# Single replacements in a nanobody against an N-acetyltransferase domain-containing protein

The target is an N-acetyltransferase domain-containing protein from Bacteroidota.

Target sequence: MKPELEHLPLVKNDEKNRFELENNGHLAFIDFEERDSFIALTHTEAAAELAGTGTATALVEKTLHYIEESGKQLMPYCPYVFAFIQKHPEWKRIVSPKFPAYDKL

Starting nanobody, numbered sequentially along the chain: ELQLVESGGGLVQAGGSLTVSCAASGFTFSTYNMGWSRQAPGKERELVAAITRRLVVTYADTVKGRFTISRDNAKNTLYLQMNSLKPEDTAMYYCAAGVRPVGRMRLESFDYWGQGTQVTVSG

The predicted pose of the binder on its target:
């Protein structure tokens, strides 16, 4: 994660069910569904102005750290997050063993 | 002894802005999740905003887009910047601290509370 992104606050928007990261006035977000034992990440989107800034990667990293600290397991349905974990397999430690595509990570 | 002391409340016109602060002492501030609640006369206390030790923030629907929670770990201080204030924001504002793992940030997530600072919005 770029140092300048580390200090940006991650917003957990429970009304819209998404994690949000704003950089220079532009939004990136991950849609989630939260249950007692897990958080499913279902869709990731970033404003075009954020291309090449590392903001989408920072959003994923901050979100995964939040899920780990919450004590819940991850279900990474979102293709962007799924691919991120394939590249960073250490994050499989928080993925639910019940996640249908666990063996494809 | 853990202490949370709010300050910065006052009278402000509708549409105006105000920042309230919470000075924390007696614990390792950087390891605590922090929050602001408020209670208006005749109403139940409600969580307004919360911020985790890793800077994950959440807001009540009624304040999102108008209020900003932040923390300065070097100064052991929690802040709530309140913009576009409405008469409905009139309340006693309380600082909160807790160490529980975050799921949904709720009033029961916090173990310690300050004495509050009054914010009154005329309008």
């Amino acid at each position: 994660m770029k140092p300048e992104l580390e200090h940006l606050p991650l917003v957990k928007n429970d009304e819209k069910n998404r994690f949000e990261l704003e950089n220079n006035g532009h939004l990136a977000f991950i849609d989630f569904e939260e249950r007692d034992s897990f958080i499913a990440l279902t869709h990731t989107e970033a404003a075009a102005e954020l291309a090449g800034t590392g903001t989408a990667t920072a959003l994923v990293e901050k979100t995964l750290h939040y899920i780990e600290e919450s004590g819940k397991q991850l279900m990474p349905y979102c293709p962007y997050v799924f691919a991120f974990i394939q590249k960073h397999p250490e994050w499989k430690r928080i993925v639910s063993p019940k996640f249908p595509a666990y063996d494809k990570l | 002894e853990l202490q949370l002391v709010e300050s910065g409340g006052g009278l402000v016109q509708a549409g105006g802005s105000l920042t309230v602060s919470c000075a924390a002492s007696g614990f390792t501030f950087s390891t605590y999740n922090m929050g602001w609640s408020r209670q208006a006369p005749g109403k139940e206390r409600e969580l307004v905003a919360a911020i985790t030790r890793r800077l994950v923030v959440t807001y009540a629907d009624t304040v999102k887009g108008r209020f900003t929670i932040s923390r300065d770990n070097a100064k052991n201080t929690l802040y709530l910047q309140m913009n576009s204030l409405k008469p409905e924001d009139t309340a006693m504002y309380y600082c909160a601290a807790g160490v529980r793992p975050v799921g949904r940030m709720r009033l029961e997530s916090f173990d310690y509370w300050g004495q509050g600072t009054q914010v009154t919005v005329s309008g």

All structures and effects are computed rather than measured, with each effect drawn from a comparison of predicted interfaces.

## Arg54 to Pro

The starting nanobody is the first template, the best design so far against which a mutant is compared. Changing its CDR2 residue Arg54 to Pro is predicted to diminish binding greatly. The arginine lies against the target's helical residues His65 and Glu69, forming a hydrogen bond with the first and a salt bridge with the second. Proline can supply neither and also constrains the backbone, which may explain why the mutant cannot be placed reliably on the target.

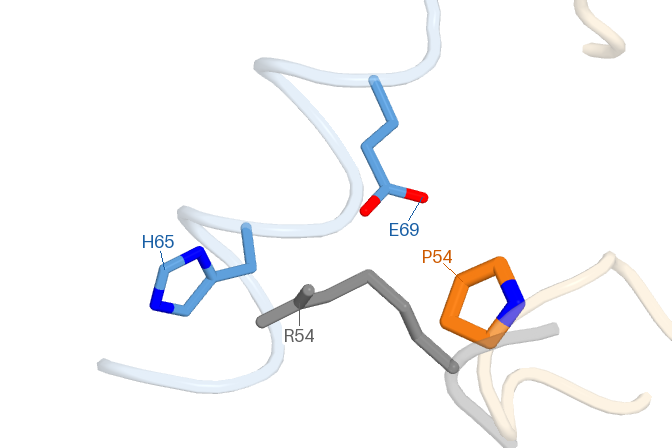
Arg54 to Pro beside target His65 and Glu69, with the old side chain in gray, the new one in orange and target residues in blue. Each close-up shows one of several predicted models, with close polar atoms joined by dashes; the text counts only contacts that most of the models share.

## Val56 to Leu

Replacing Val56 with Leu, also in CDR2, sharply diminishes predicted binding. Valine rests against target Leu10 and Tyr66, whereas the mutant has no dependable binding arrangement. Leucine is also hydrophobic but is longer and branches farther from the backbone, so this site probably selects for shape.

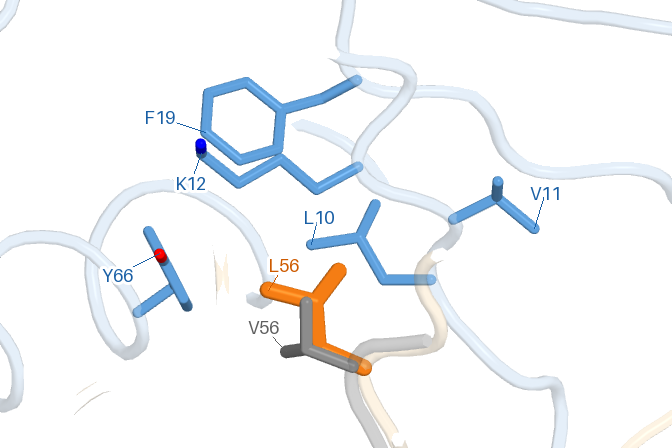
Val56 to Leu, laid onto the template's pose, with target Leu10, Val11, Lys12, Phe19 and Tyr66.

## Leu55 to Phe

The CDR2 replacement Leu55 to Phe is predicted to diminish binding. Both residues contact target His7 and form a main-chain hydrogen bond with target Leu10, and the mutant even adds a contact between binder Pro101 and target Glu69. These contacts do not explain the loss, and leucine stays.

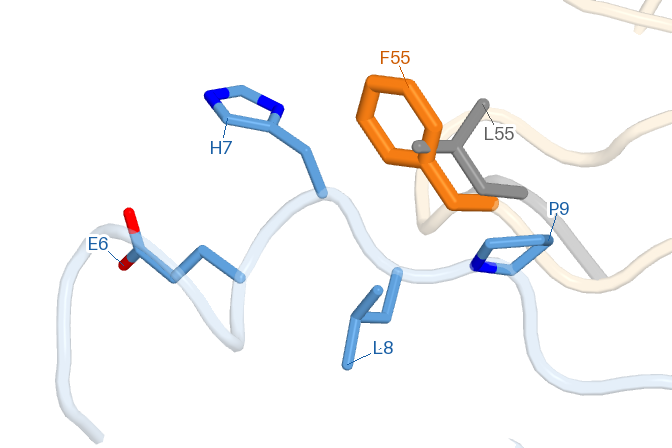
Leu55 to Phe near target Glu6, His7, Leu8 and Pro9.

## Thr58 to Asp

Predicted binding diminishes steeply on changing Thr58 to Asp in CDR2. Threonine forms a hydrogen bond to the backbone of target Lys12, while the mutant's position on the target is uncertain. Aspartate lacks the hydroxyl donor, and its negative charge may be unwelcome near target Asp14.

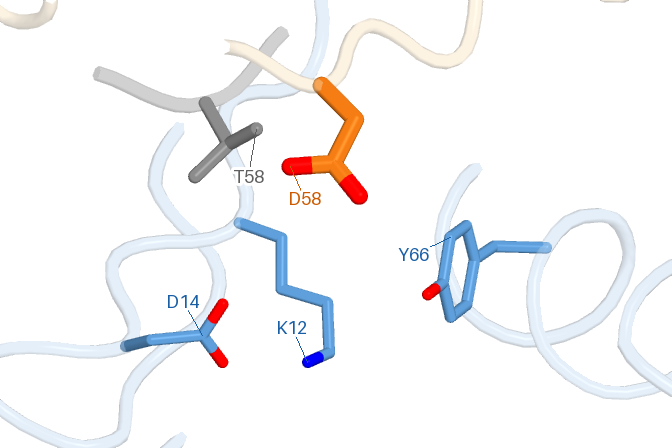
Thr58 to Asp with target Lys12, Asp14 and Tyr66.

## Leu55 to His

Leu55 to His is expected to diminish binding severely. No trustworthy complex emerges, so the fate of the contacts with target His7 and Leu10 is unknown. Together with the phenylalanine mutant, this suggests that a flat ring suits the position less well than an aliphatic chain, especially when the ring is polar.

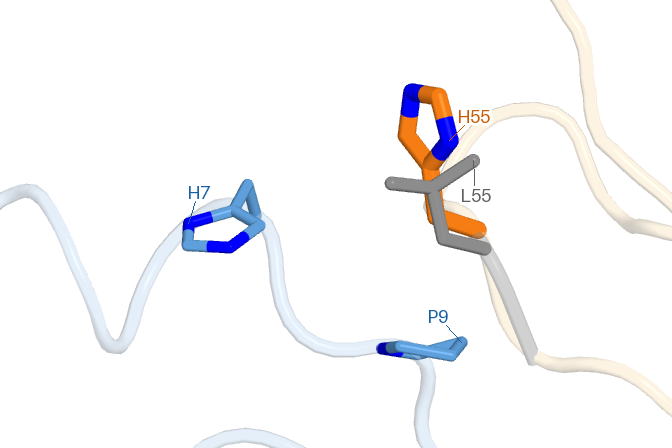
Leu55 to His beside target His7 and Pro9.

## Pro101 to Arg

In CDR3, Pro101 to Arg leaves predicted binding essentially unchanged. Proline only grazes target Glu69 and Ser70, and arginine does the same, forming no salt bridge with the glutamate. The added charge appears to find no use here, and the template keeps proline.

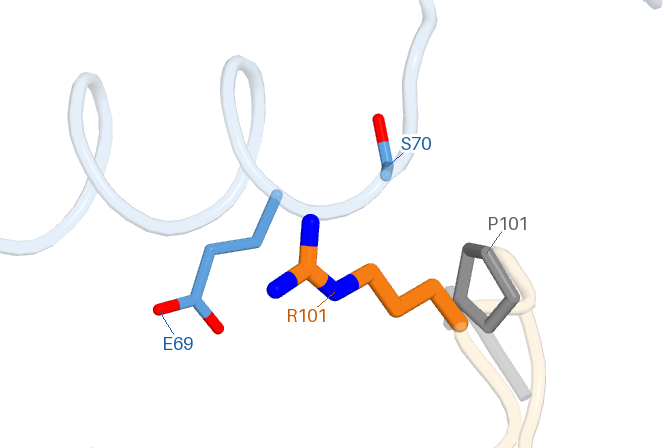
Pro101 to Arg with target Glu69 and Ser70.

## Arg54 to His

Changing Arg54 to His is predicted to diminish binding. Histidine still leans on target Glu69 but loses the salt bridge and the contacts with target His65, probably because it is shorter and mostly uncharged. Elsewhere, binder Lys64 gains a hydrogen bond to target Asn13, binder Pro101 meets target Ser70, and the backbone of binder Val102 bonds to target Tyr66. These additions apparently fail to compensate.

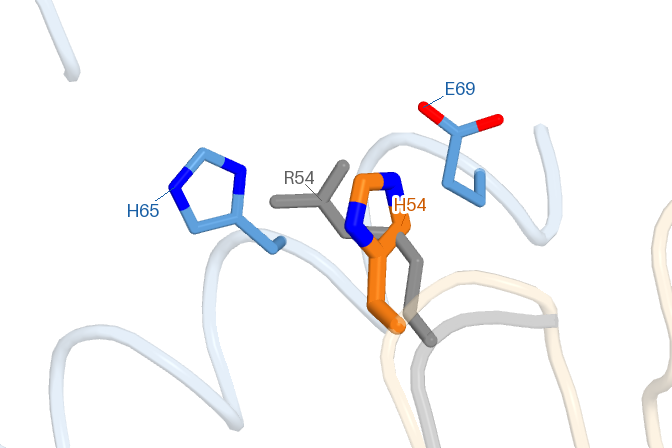
Arg54 to His near target His65 and Glu69.

## Thr58 to Ile

Thr58 to Ile is predicted to boost binding, and this mutant becomes the template. The hydrogen bond to the backbone of target Lys12 gives way to packing against that residue. Isoleucine keeps threonine's branching next to the backbone and adds nonpolar surface, which plausibly suits the hydrocarbon stretch of a lysine.

Shifts in CDR3 may also contribute. Binder Pro101 settles against target Ser70, and the backbone of binder Gly103 switches its hydrogen bond from target Tyr66 to Lys12.

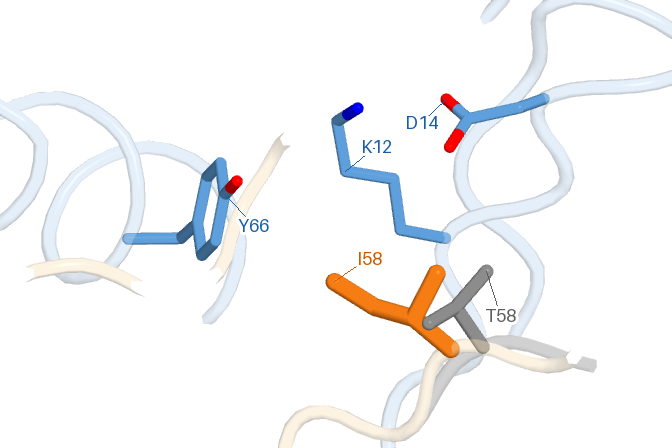
Thr58 to Ile with target Lys12, Asp14 and Tyr66.

## Arg54 to His, with Ile58

On the new template, Arg54 to His greatly diminishes predicted binding. Arginine contacts target His65 and pairs with the charge of Glu69, whereas histidine scarcely reaches the glutamate. The hydrogen bond between binder Gly103 and target Lys12 also disappears. Loss of length and charge is again the likely cause.

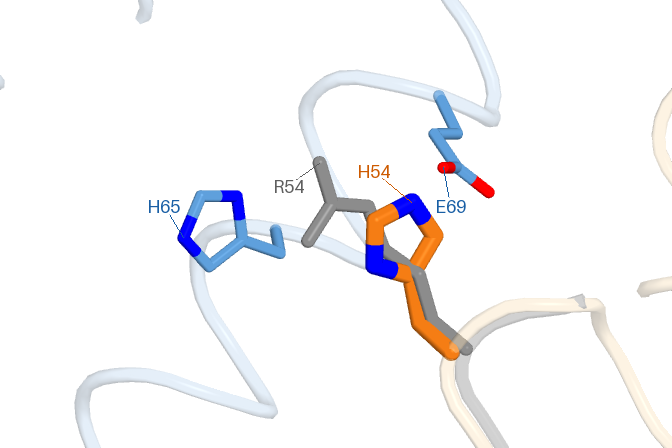
Arg54 to His in the Ile58 template, with target His65 and Glu69.

## Gly98 to Ser

A boost in binding is predicted for Gly98 to Ser in CDR3, so the template now carries both Ile58 and Ser98. Neither glycine nor serine makes a lasting contact with the target, and binder Gly103 loses its hydrogen bond to target Lys12, so the contacts do not account for the gain. Serine allows fewer backbone conformations than glycine and might steady the loop, although that is conjecture.

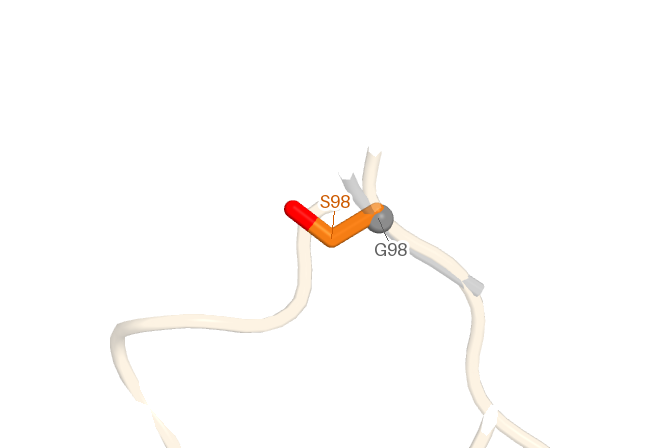
Gly98 to Ser, with no target residue close enough to be drawn.

## Arg53 to Lys

Arg53 to Lys in CDR2 makes no appreciable difference to predicted binding, and arginine is retained. Its salt bridge with target Glu69 dwindles to a marginal contact in the mutant. That bridge therefore seems dispensable, at least while position 53 stays positive and binder Arg54 is available to the same glutamate.

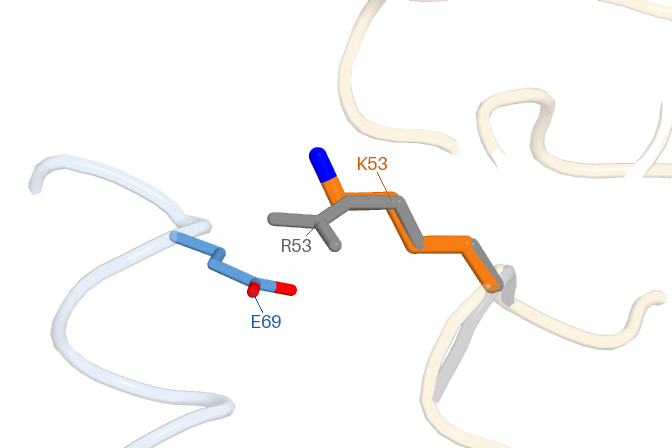
Arg53 to Lys beside target Glu69.

## Arg54 to His, with Ile58 and Ser98

In this background, Arg54 to His is predicted to diminish binding strongly. Histidine forms a hydrogen bond with target Glu69, in place of arginine's salt bridge and its packing against target His65 and Glu69. A hydrogen bond alone appears to be a poor substitute for that combination.

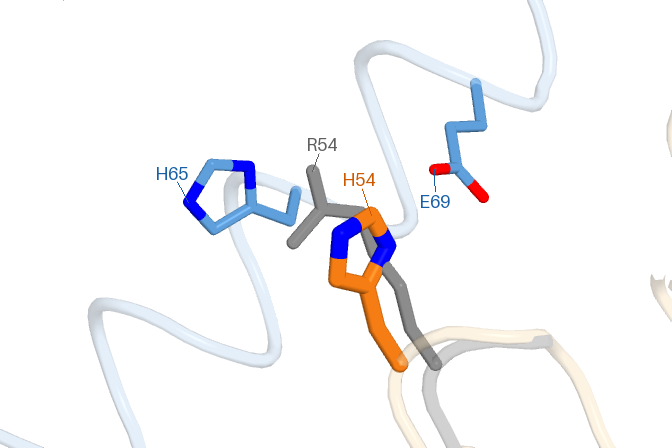
Arg54 to His in the Ile58 and Ser98 template, with target His65 and Glu69.

## Arg104 to Trp

The CDR3 replacement Arg104 to Trp diminishes modelled binding by a wide margin. Arginine sits near target Lys72, so removing its positive charge might seem helpful, but tryptophan finds no consistent partner on the target. The contacts leave the loss unexplained. The bulky ring may disturb the loop, or arginine may benefit from the nearby target acids Glu34 and Asp36.

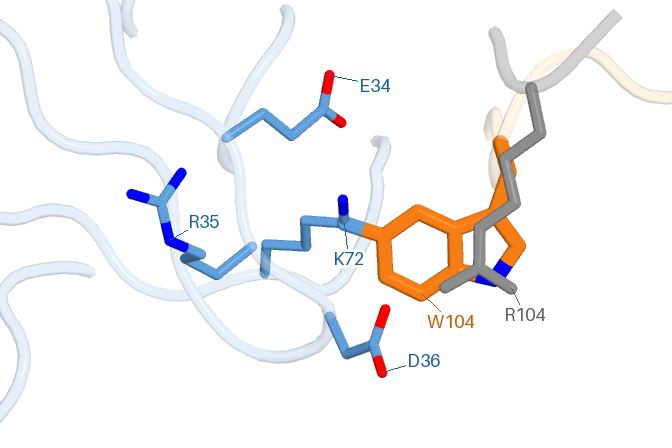
Arg104 to Trp with target Glu34, Arg35, Asp36 and Lys72.

## Pro101 to Asn

Binding is predicted to diminish with Pro101 to Asn. In this template proline only brushes target Glu69, while asparagine rests against target Ser70. The closer contact brings no net benefit, perhaps because proline's ring helps to hold the present shape of CDR3.

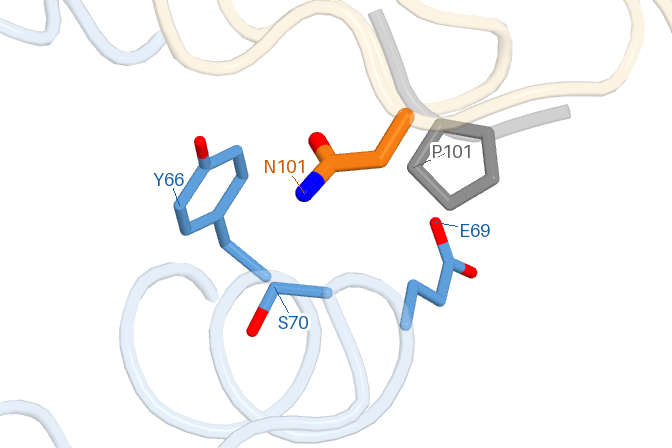
Pro101 to Asn near target Tyr66, Glu69 and Ser70.

## Gly103 to Lys

Gly103 to Lys, also in CDR3, is expected to diminish binding greatly. Glycine lies at the edge of contact with target Lys12, Asp14 and Tyr66. Lysine instead lies against target Ser70 and hydrogen bonds to its backbone, while binder Val57 and Pro101 gain contacts with target Pro9 and Glu69, respectively. These gains do not explain the result, which may reflect a need for glycine's small size or backbone freedom.

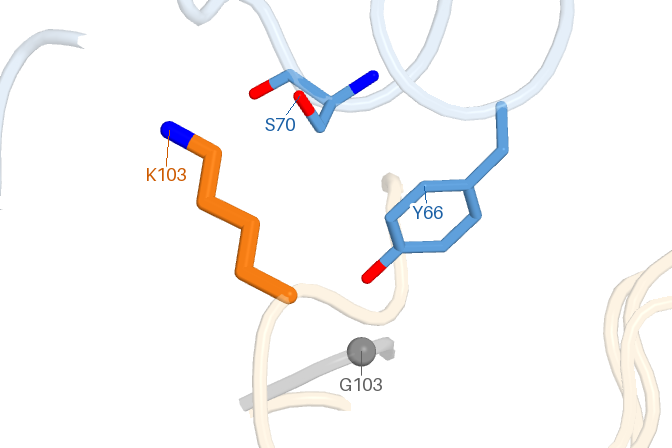
Gly103 to Lys with target Tyr66 and Ser70.

## Arg54 to Leu

Arg54 to Leu drastically diminishes predicted binding. Where arginine engages target His65 and Glu69, the mutant yields no reliable complex. Leucine offers nonpolar surface but cannot pair with a carboxylate, which supports the inference from proline and histidine that this position needs both reach and positive charge.

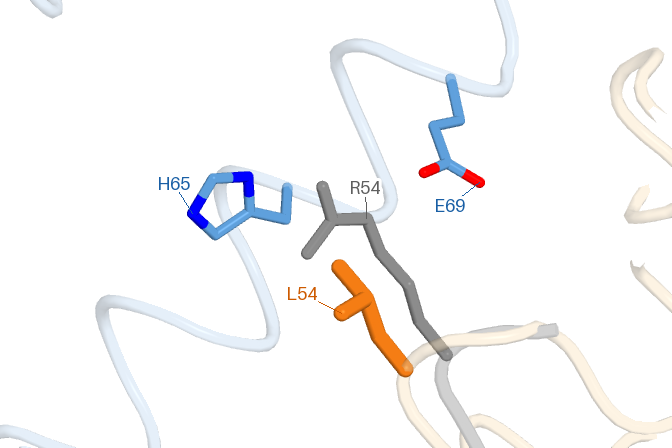
Arg54 to Leu beside target His65 and Glu69.

## Val56 to Tyr

Changing Val56 to Tyr is predicted to diminish binding severely. Valine's fit against target Leu10 and Tyr66 gives way to an uncertain arrangement of the two proteins. As with leucine, the larger side chain probably crowds the space between the target's strand and helix.

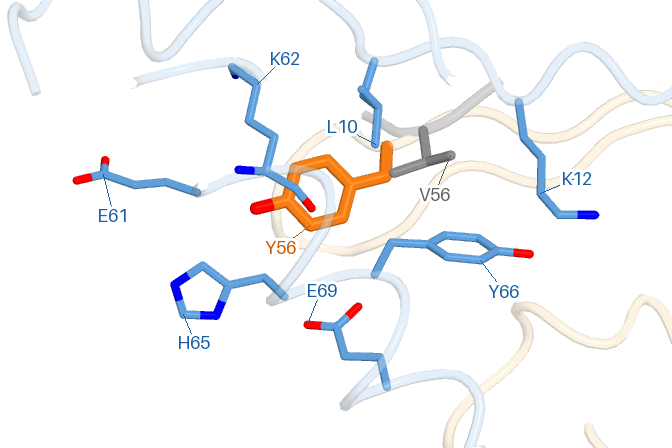
Val56 to Tyr among target Leu10, Lys12, Glu61, Lys62, His65, Tyr66 and Glu69.

## Ile58 to Thr

Reverting Ile58 to Thr, with Ser98 in place, sharply diminishes computed binding. Isoleucine sits against target Lys12, whereas threonine hardly meets it and does not recover its original hydrogen bond. Binder Val57 regains contact with target Pro9 without offsetting the loss. The result supports the value of nonpolar packing at position 58.

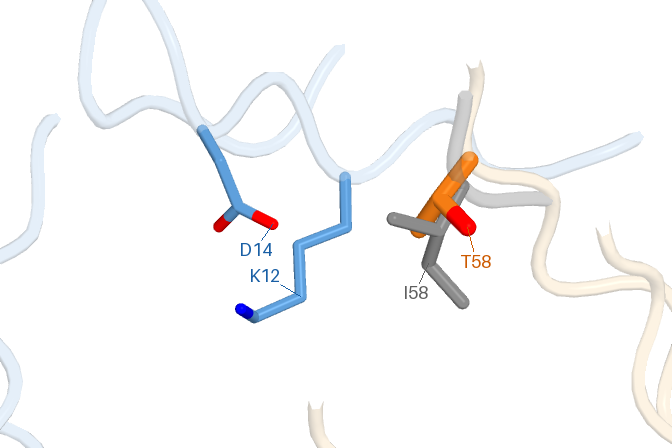
Ile58 to Thr with target Lys12 and Asp14.

## Pro101 to Arg, with Ile58 and Ser98

On this template, Pro101 to Arg is predicted to diminish binding greatly. Proline makes only a glancing contact with target Glu69, while arginine presses against target Glu69 and Ser70 and hydrogen bonds to the Ser70 backbone. The added contacts offer no explanation. Because the same replacement is neutral in the starting nanobody, CDR3 may depend more on proline once Ile58 and Ser98 are present.

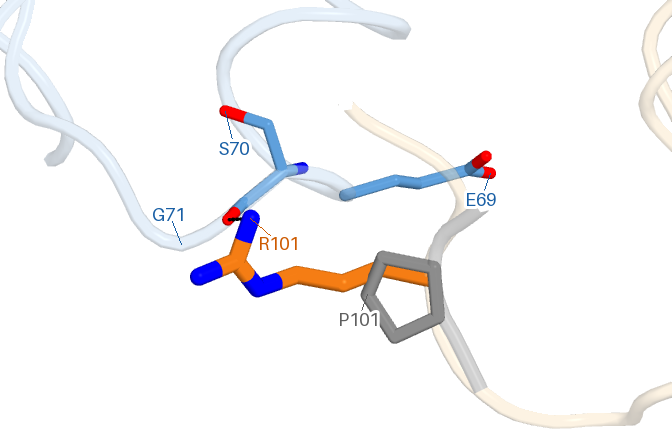
Pro101 to Arg near target Glu69, Ser70 and Gly71.

## The final design

The best design carries Thr58 to Ile and Gly98 to Ser. Together they are predicted to boost binding greatly over the starting nanobody, and the interface is modelled with confidence.

Final sequence: ELQLVESGGGLVQAGGSLTVSCAASGFTFSTYNMGWSRQAPGKERELVAAITRRLVVIYADTVKGRFTISRDNAKNTLYLQMNSLKPEDTAMYYCAASVRPVGRMRLESFDYWGQGTQVTVSG

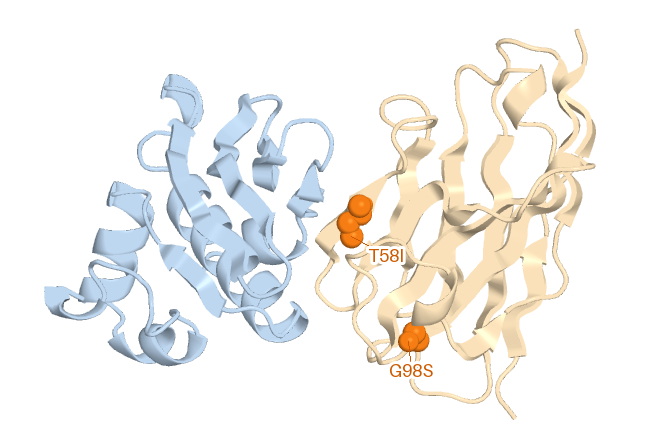
The final complex, with the target in pale blue, the binder in pale orange and the changed side chains, Ile58 and Ser98, as orange spheres.

## What the predictions favor

The predictions favor an interface carried by CDR2. The backbones of binder Leu55 and Val57 pair with the target strand, both at Leu10 and Val57 also at Lys12, while the two residues lie against target His7 and Val11, respectively. Binder position 54 favors a long, positive arginine against target His65 and Glu69, whereas position 53 accepts arginine or lysine. Closely fitting aliphatic side chains are preferred next: leucine at 55, a compact valine at 56 against target Leu10 and Tyr66, and isoleucine at 58 against target Lys12.

In CDR3, the predictions favor Ser98, Pro101, Gly103 and Arg104, although these make little direct contact in the final design. Replacements that add contacts with target Ser70 at positions 101 or 103 diminish its predicted binding, as does tryptophan at 104. In CDR2, the choices to avoid are shorter, uncharged residues at 54, rings at 55, larger side chains at 56, and aspartate or a return to threonine at 58.